Fitting a nanobody to an ASCH domain-containing protein

This site on an ASCH domain-containing protein from leotiomyceta mixes aromatic rings and prolines with charged and polar side chains. A binder has to cover the nonpolar surfaces while supplying partners for the polar groups it takes away from water. All structures and binding outcomes here are computational predictions, and none has been measured.

The target sequence: MSFIDSYFQPLKEDSGRQRLSRSRSPSRREGERTRDRAASRNTMRSARTLTKSDAILPMREPYMQQIVTGEKTYEFRKYCLKQSVKRIWFYSTAPQSSIEYICEILPARTRNPGDLALEEDGLGNKEFNTRHKDWEGYDFAYKILAVYRIEKPIALNDLRDDHGMRSAPRGLVYAPQSLLEFVEWQKQSKLR

The starting binder, a nanobody of 119 residues: DVQLVESGGGLVQAGGSLRLSCAASGFDSSDYSMYWGRQAPGKGREWVSGINKNGKYAYYADSVKGRFTISRDNAKNTLYLQMNNLKPEDTALYYCARLRIPPVPKLYWGQGTQVTVSS

Predicted structure:
Amino acid sequence: MSFIDSYFQPLKEDSGRQRLSRSRSPSRREGERTRDRAASRNTMRSARTLTKSDAILPMREPYMQQIVTGEKTYEFRKYCLKQSVKRIWFYSTAPQSSIEYICEILPARTRNPGDLALEEDGLGNKEFNTRHKDWEGYDFAYKILAVYRIEKPIALNDLRDDHGMRSAPRGLVYAPQSLLEFVEWQKQSKLR
Amino acid sequence: DVQLVESGGGLVQAGGSLRLSCAASGFDSSDYSMYWGRQAPGKGREWVSGINKNGKYAYYADSVKGRFTISRDNAKNTLYLQMNNLKPEDTALYYCARLRIPPVPKLYWGQGTQVTVSS
Repeated sequence: MSFIDSYFQPLKEDSGRQRLSRSRSPSRREGERTRDRAASRNTMRSARTLTKSDAILPMREPYMQQIVTGEKTYEFRKYCLKQSVKRIWFYSTAPQSSIEYICEILPARTRNPGDLALEEDGLGNKEFNTRHKDWEGYDFAYKILAVYRIEKPIALNDLRDDHGMRSAPRGLVYAPQSLLEFVEWQKQSKLR
Repeated sequence: DVQLVESGGGLVQAGGSLRLSCAASGFDSSDYSMYWGRQAPGKGREWVSGINKNGKYAYYADSVKGRFTISRDNAKNTLYLQMNNLKPEDTALYYCARLRIPPVPKLYWGQGTQVTVSS
């Protein structure tokens, strides 16, 4: 269960809330192509699917606006993103049903013995540090470095028709290569 | 005992204005972010606008941006929504809500106030 999905009920949500279809991610970094020989047969995990820089995560309003305004400085999740992930593309659930924001992040901070506490300058950071009971299972905190607004939000229909996503993201999905080629995240409007 | 009581709804012609109020009791509203949501007939609730606890940041759904203004008066424990240039698609039952941070599995909602915009 995600940290925020129990607050506002999305419009037009029905029992068919879609599970994320695993899309093939053809992400290819130019510097990584010379290693394809080692990835020939057994090593599908070595190149394309394992070198993930961008994740798609669901987000409900108004919680996205807390990130946009800077009130929320960390995103808390029950799961660990791959270390290679540098950006989260937030899918706004119904009624928006689109990707509207991309955030640059740092790798997860944790609460293991010896770990440094989060800066207590944002919503939920103190509660994470003190293991507040409502944070049970939210063991991964991703610092938000920058927030970009996509000039043309990517609607669910376009995600499905053009990028191979069979259903709305309900959890972690790694961004398909076609989406990464379609949207140059660095050229979107940087909000903070 | 937490209570949120919305008022100020009514029937208005398209292009008109209304000001909604939400009186909070049983808690200090200055400790919370506050929100307006709405529910049109036969549809689920959708968020409309939110404001942080000190009023420094306000945010709006795209469908109302530029037409609606959220505000709060923490001394009166009251939240407001100024709605201008109303459209028939704004017809809905309007709710205020208190959001707990950290997340609470359940929001506190008021009973709602009906806004009906005739064409």

Residues are numbered sequentially along each chain, without an antibody numbering scheme, and CDR1, CDR2 and CDR3 are the binder's variable loops. Each variant is made from, and compared with, the best design so far, called the incumbent.

The first variant changes leucine 107 to glutamate in CDR3, where the leucine only grazes the target's Tyr7 and Tyr63. Predicted affinity is higher, and this becomes the incumbent. Glu107 forms a salt bridge with target Arg60 and a hydrogen bond to Tyr63, suggesting that a carboxylate uses polar partners that leucine cannot.

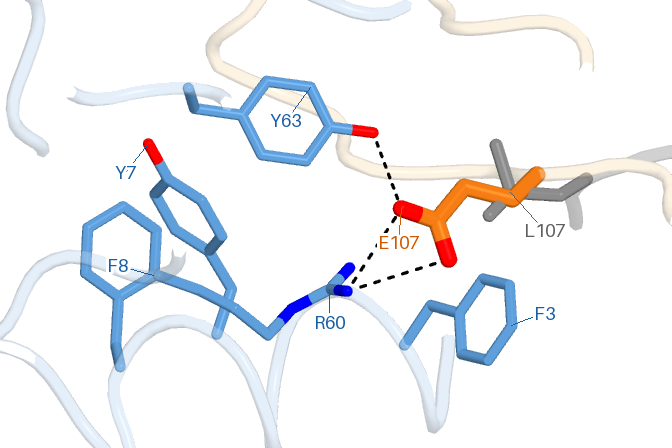
Leucine 107 to glutamate, with the old side chain gray, the new one orange, and target residues including Arg60 and Tyr63 blue. Only one of the repeated predictions is pictured each time, with dashes for its possible hydrogen bonds; the discussion ignores those that don't recur across predictions.

In CDR1, serine 33 to phenylalanine replaces a residue that hydrogen bonds to the target's Glu71. Computed binding goes down sharply, so serine stays. No reliable bound arrangement emerges; plausibly the ring is too bulky here, and it cannot supply the bond.

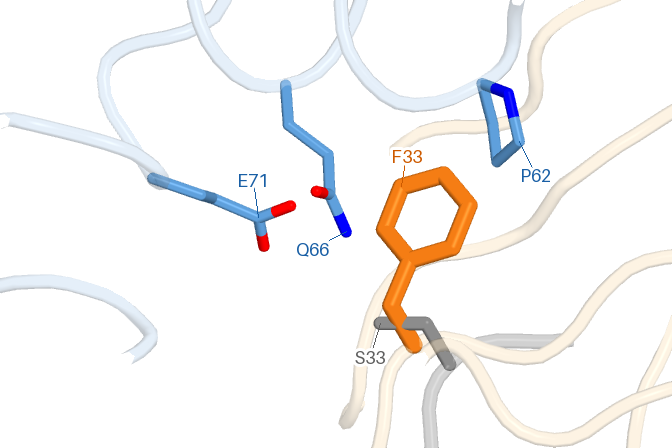
Serine 33 to phenylalanine, with target Pro62, Gln66 and Glu71.

Arginine 100 to glycine removes a CDR3 side chain that lies against the target's Asp134 in a salt bridge. The change is predicted to improve binding and is kept. The backbone of Gly100 hydrogen bonds to target Tyr63, and binder Glu107 now rests against that ring. Glycine's flexibility may let the loop settle in a way that outweighs the lost charge pair.

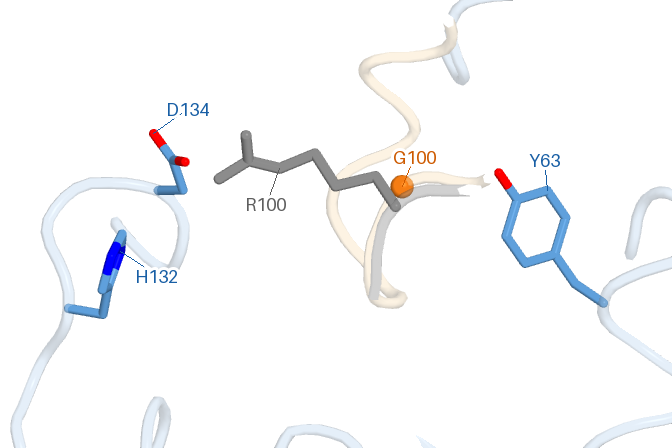
Arginine 100 to glycine, with target Tyr63, His132 and Asp134.

Tyrosine 108 to arginine alters a CDR3 residue with no persistent target contact. Predicted affinity is essentially unchanged, and the incumbent stands. Arginine finds no steady partner either, which probably explains the indifference.

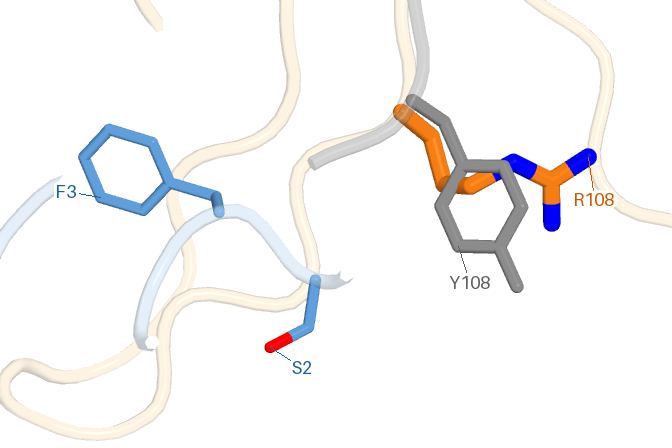
Tyrosine 108 to arginine, with target Ser2 and Phe3.

The next variant combines proline 102 to isoleucine with tyrosine 108 to tryptophan. Of the old CDR3 residues, only the proline engages the target, at Tyr63 and Lys72. Predicted affinity is much lower, and neither change is kept. Ile102 meets target Met59 and Tyr63, while Trp108 remains unengaged. The binder shifts, and its Trp47, Tyr57 and Tyr59 lose contacts with target Gln65, Glu71 and Thr69, respectively. Losing proline's rigidity could be responsible, though the changes are not separated.

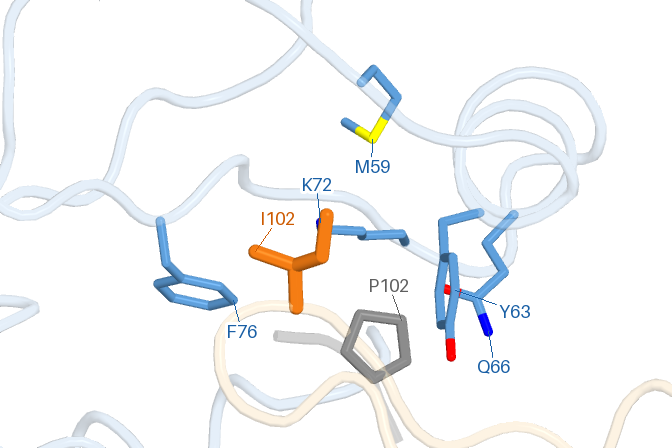
Proline 102 to isoleucine, with target Met59, Tyr63 and Lys72.

Isoleucine 101 to proline comes with glutamate 107 to leucine. The isoleucine sits against target Trp135, and the glutamate pairs with Arg60 and Tyr63. Computed binding falls steeply, leaving the incumbent in place. The binder cannot be placed with confidence, which might reflect a constrained CDR3 backbone, lost polar bonds, or both.

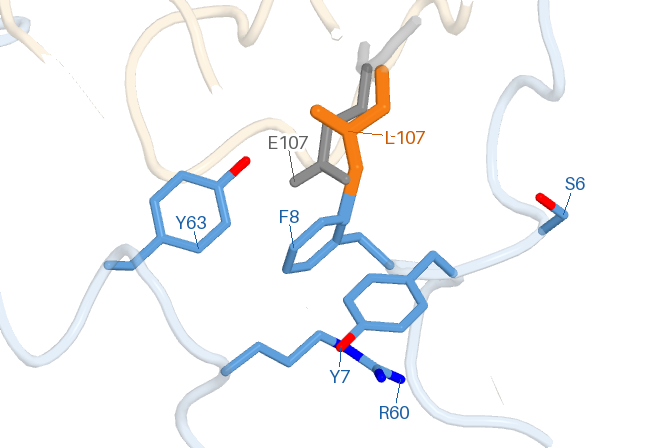
Glutamate 107 to leucine, with target Tyr7, Arg60 and Tyr63.

Tyrosine 35 to valine in CDR1 and valine 104 to serine in CDR3 shrink residues that lean on target Pro62 and Asp134, respectively. Computed binding stays about level, and the pair is not adopted. The binder shifts, and each new residue only brushes the old partner, so those contacts may matter little or be offset by the movement.

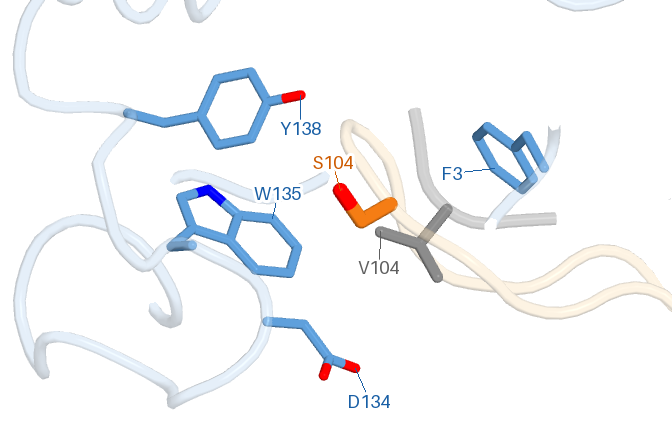
Valine 104 to serine, with target Asp134, Trp135 and Tyr138.

Within CDR3, leucine 99 to proline accompanies proline 105 to glycine. The leucine covers target Pro62 and Tyr63, whereas the old proline just reaches Arg60 and Tyr63. Together they are predicted to impair binding and are dropped. Pro99 keeps Tyr63 but loses Pro62, Gly105 skims target Asp5, and binder Pro102 picks up target Tyr7. Reduced nonpolar cover or altered loop stiffness may account for the decline.

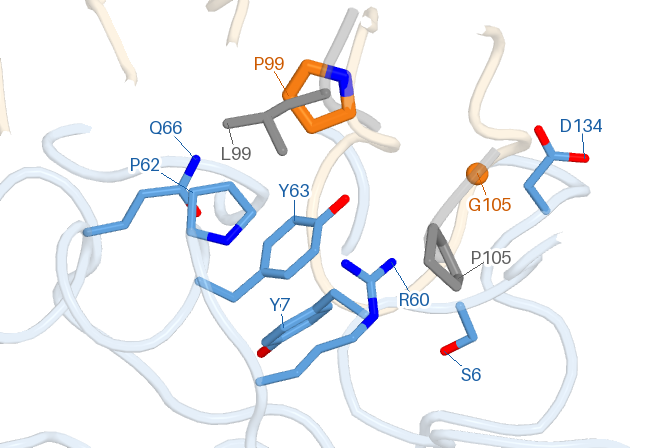
Leucine 99 to proline and proline 105 to glycine, with target Arg60, Pro62 and Tyr63.

Glutamate 107 to leucine now appears alone, replacing the partner of target Arg60 and Tyr63. Predicted affinity is far lower, so glutamate remains. No dependable complex is modelled, showing that this change suffices without proline at 101. Since the starting design does dock with leucine, the loop may rely more on glutamate once position 100 is glycine.

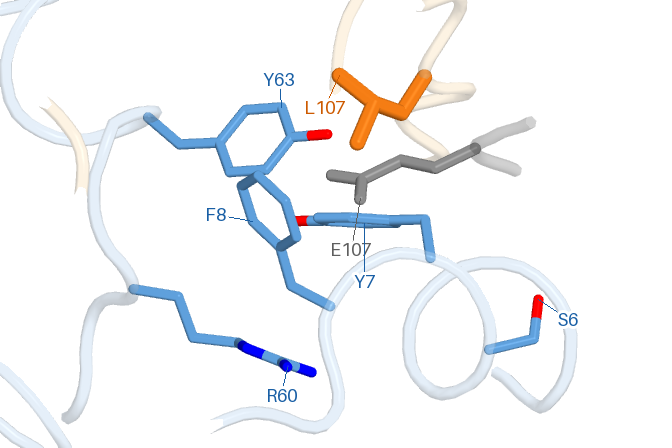
Glutamate 107 to leucine, with target Phe8, Arg60 and Tyr63.

Proline 102 to aspartate puts a charge where the ring meets target Tyr63 and Lys72. Computed binding goes down a long way, and proline is retained. Asp102 touches target Met59 and Tyr63 and gains a salt bridge and backbone hydrogen bond to Lys72, but lies near the negative Glu75. The binder moves, pulling its framework Trp47 off target Glu61 and Gln65. Repulsion may contribute, but lost proline geometry would also fit the earlier isoleucine variant.

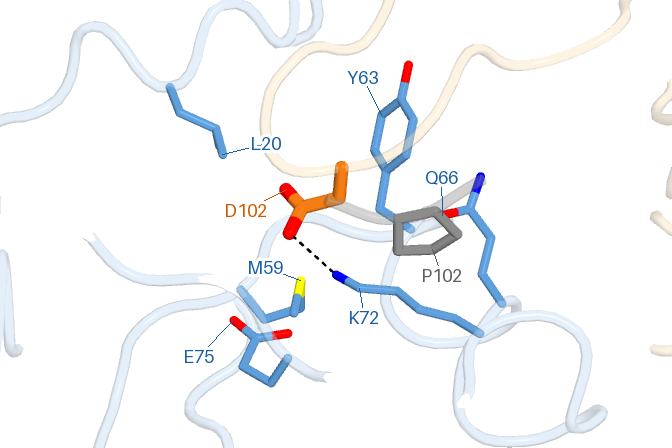
Proline 102 to aspartate, with the old binder overlaid on the new pose and target Tyr63, Lys72 and Glu75 shown.

Isoleucine 101 to proline is next paired with glutamate 107 to proline, replacing contacts with target Trp135 and with Arg60 and Tyr63, respectively. This is predicted to impair binding severely, and the incumbent holds. Pro101 has no lasting contact, and Pro107 lies against target Ile4. The displaced binder brings its framework onto target Phe3, while its Gly100 and Pro102 let go of Tyr63. Losing the interactions around that tyrosine is a likely cause.

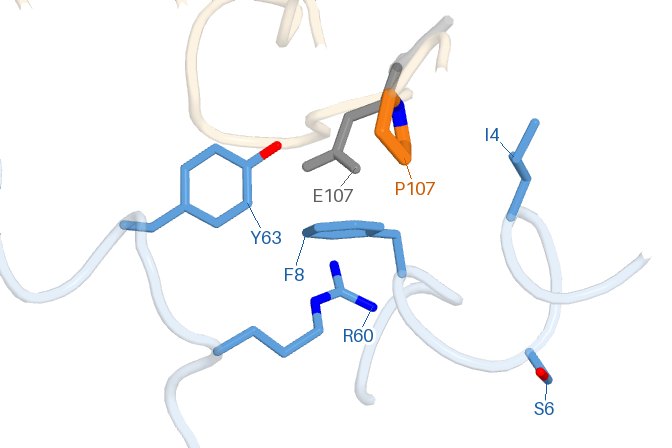
Glutamate 107 to proline, with target Ile4, Arg60 and Tyr63.

Asparagine 52 to serine in CDR2 is combined with proline 105 to serine. The asparagine rests on target Glu71, and the proline lightly touches Arg60 and Tyr63. Computed binding goes up, and both changes enter the incumbent. Ser52 stays against Glu71, to which binder Ser33 regains a hydrogen bond. Ser105 hydrogen bonds to the backbone of target Asp5 and nestles against Tyr7, Phe8 and Tyr63. A better fit in either loop could explain the gain.

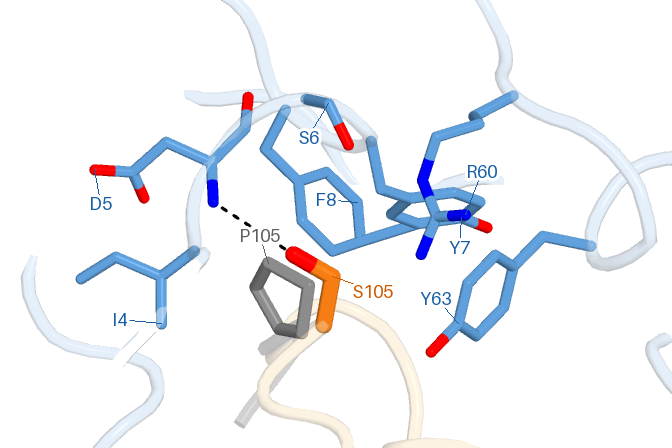
Proline 105 to serine, with target Asp5, Tyr7, Phe8 and Tyr63.

In CDR2, alanine 58 to isoleucine joins tyrosine 59 to phenylalanine. The alanine has no stable contact, while the tyrosine lies on target Gln65 and Thr69 and hydrogen bonds to Glu71. Predicted affinity is higher, and both are carried forward. Ile58 grazes Thr69, and Phe59 spans target Pro62, Gln65 and Thr69. The binder shifts, and its Ser105 releases target Asp5 and Tyr7. Broader nonpolar contact may outweigh the lost bonds, though neither change can be credited alone.

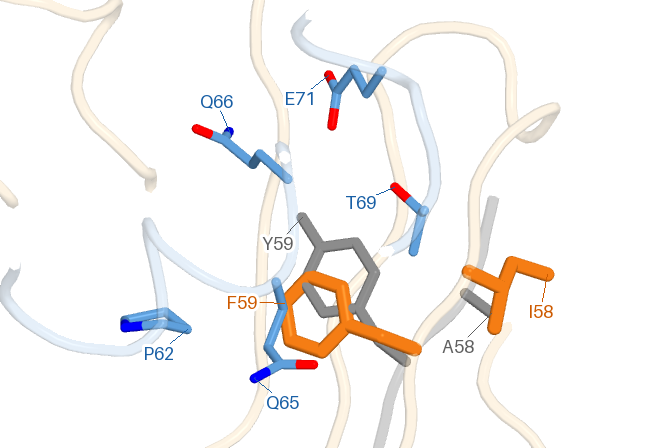
Alanine 58 to isoleucine and tyrosine 59 to phenylalanine, with target Pro62, Gln65 and Thr69.

Tyrosine 35 to leucine exchanges a ring that sits on target Pro62 for a branched side chain. Predicted affinity hardly moves, and tyrosine stays. Leucine still meets Pro62 as the binder shifts, suggesting, as the valine variant does, that the ring is dispensable.

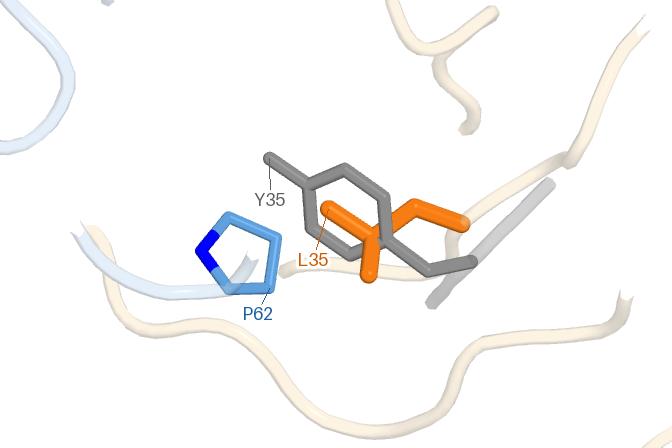
Tyrosine 35 to leucine, with target Pro62.

Serine 33 to lysine is tried with tyrosine 57 to alanine. The serine hydrogen bonds to target Glu71, and the CDR2 tyrosine lies across Thr69, Gly70 and Glu71. Computed binding drops heavily, and both are discarded. There is no trustworthy structure to inspect. Lysine may be too long despite its complementary charge, and alanine cannot cover what the ring does.

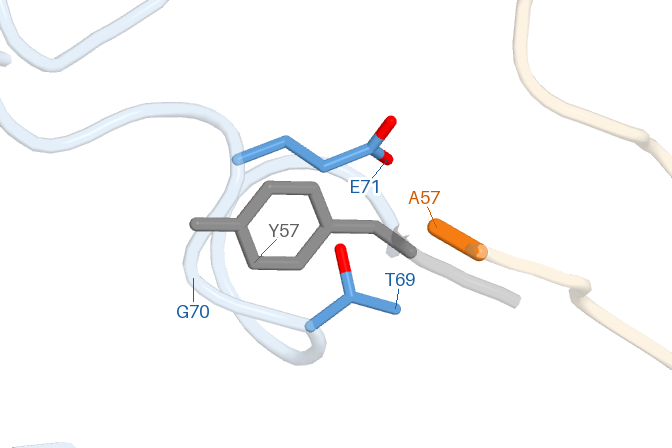
Tyrosine 57 to alanine, with target Thr69, Gly70 and Glu71.

Serine 52 to histidine and phenylalanine 59 to tryptophan enlarge two CDR2 residues, the first touching target Glu71 and the second Pro62, Gln65 and Thr69. Predicted affinity is much lower, and the incumbent is unchanged. The binder's placement becomes uncertain, so crowding at either position is only a plausible explanation.

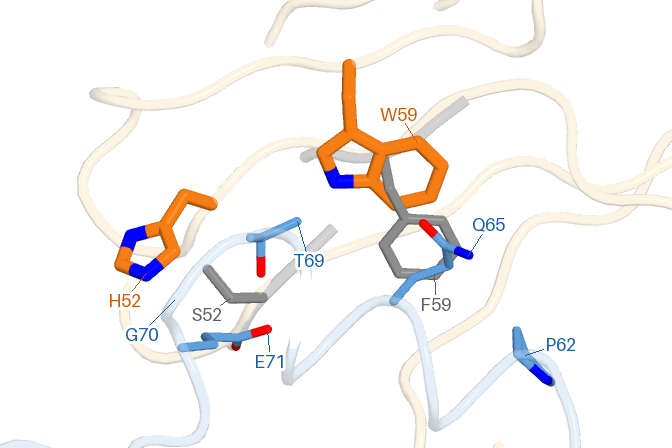
Serine 52 to histidine and phenylalanine 59 to tryptophan, with target Pro62, Gln65, Thr69 and Glu71.

The best design overall differs from the start by Ser52, Ile58, Phe59, Gly100, Ser105 and Glu107. Its predicted binding is far better than the starting design's, and its interface is modelled with confidence.

Its sequence: DVQLVESGGGLVQAGGSLRLSCAASGFDSSDYSMYWGRQAPGKGREWVSGISKNGKYIFYADSVKGRFTISRDNAKNTLYLQMNNLKPEDTALYYCARLGIPPVSKEYWGQGTQVTVSS

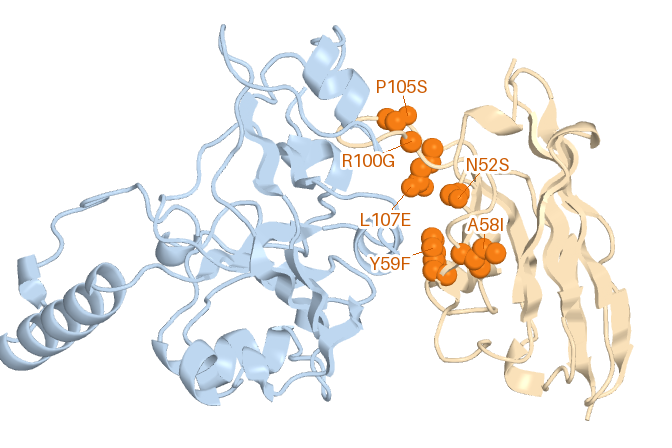
The final complex, with the target pale blue, the binder pale orange, and side chains that differ from the start as orange spheres.

The predictions favor a CDR3 that gathers around the target's Tyr63, with a nonpolar leucine at 99, a glycine offering its backbone at 100, and glutamate at 107. That glutamate keeps its bond to Tyr63 in the final model, although the earlier Arg60 salt bridge is no longer evident. Proline is favored at 102, where it finally meets target Lys72 and Leu123, while binder Pro103, never varied, covers Trp135 and Tyr138.

Along the target's stretch from Glu61 to Glu71, the favored binder lays down the rings of Trp47, Tyr57 and Phe59 and keeps small polar serines at 33 and 52 beside Glu71. Binder positions 35 and 108 appear more tolerant. The predictions argue against bulk at 33, removing the carboxylate at 107 and replacing Pro102, even to gain a salt bridge. With less certainty, because the changes come in pairs, they also disfavor new prolines at 99 or 101, trimming Tyr57, and larger rings at 52 and 59.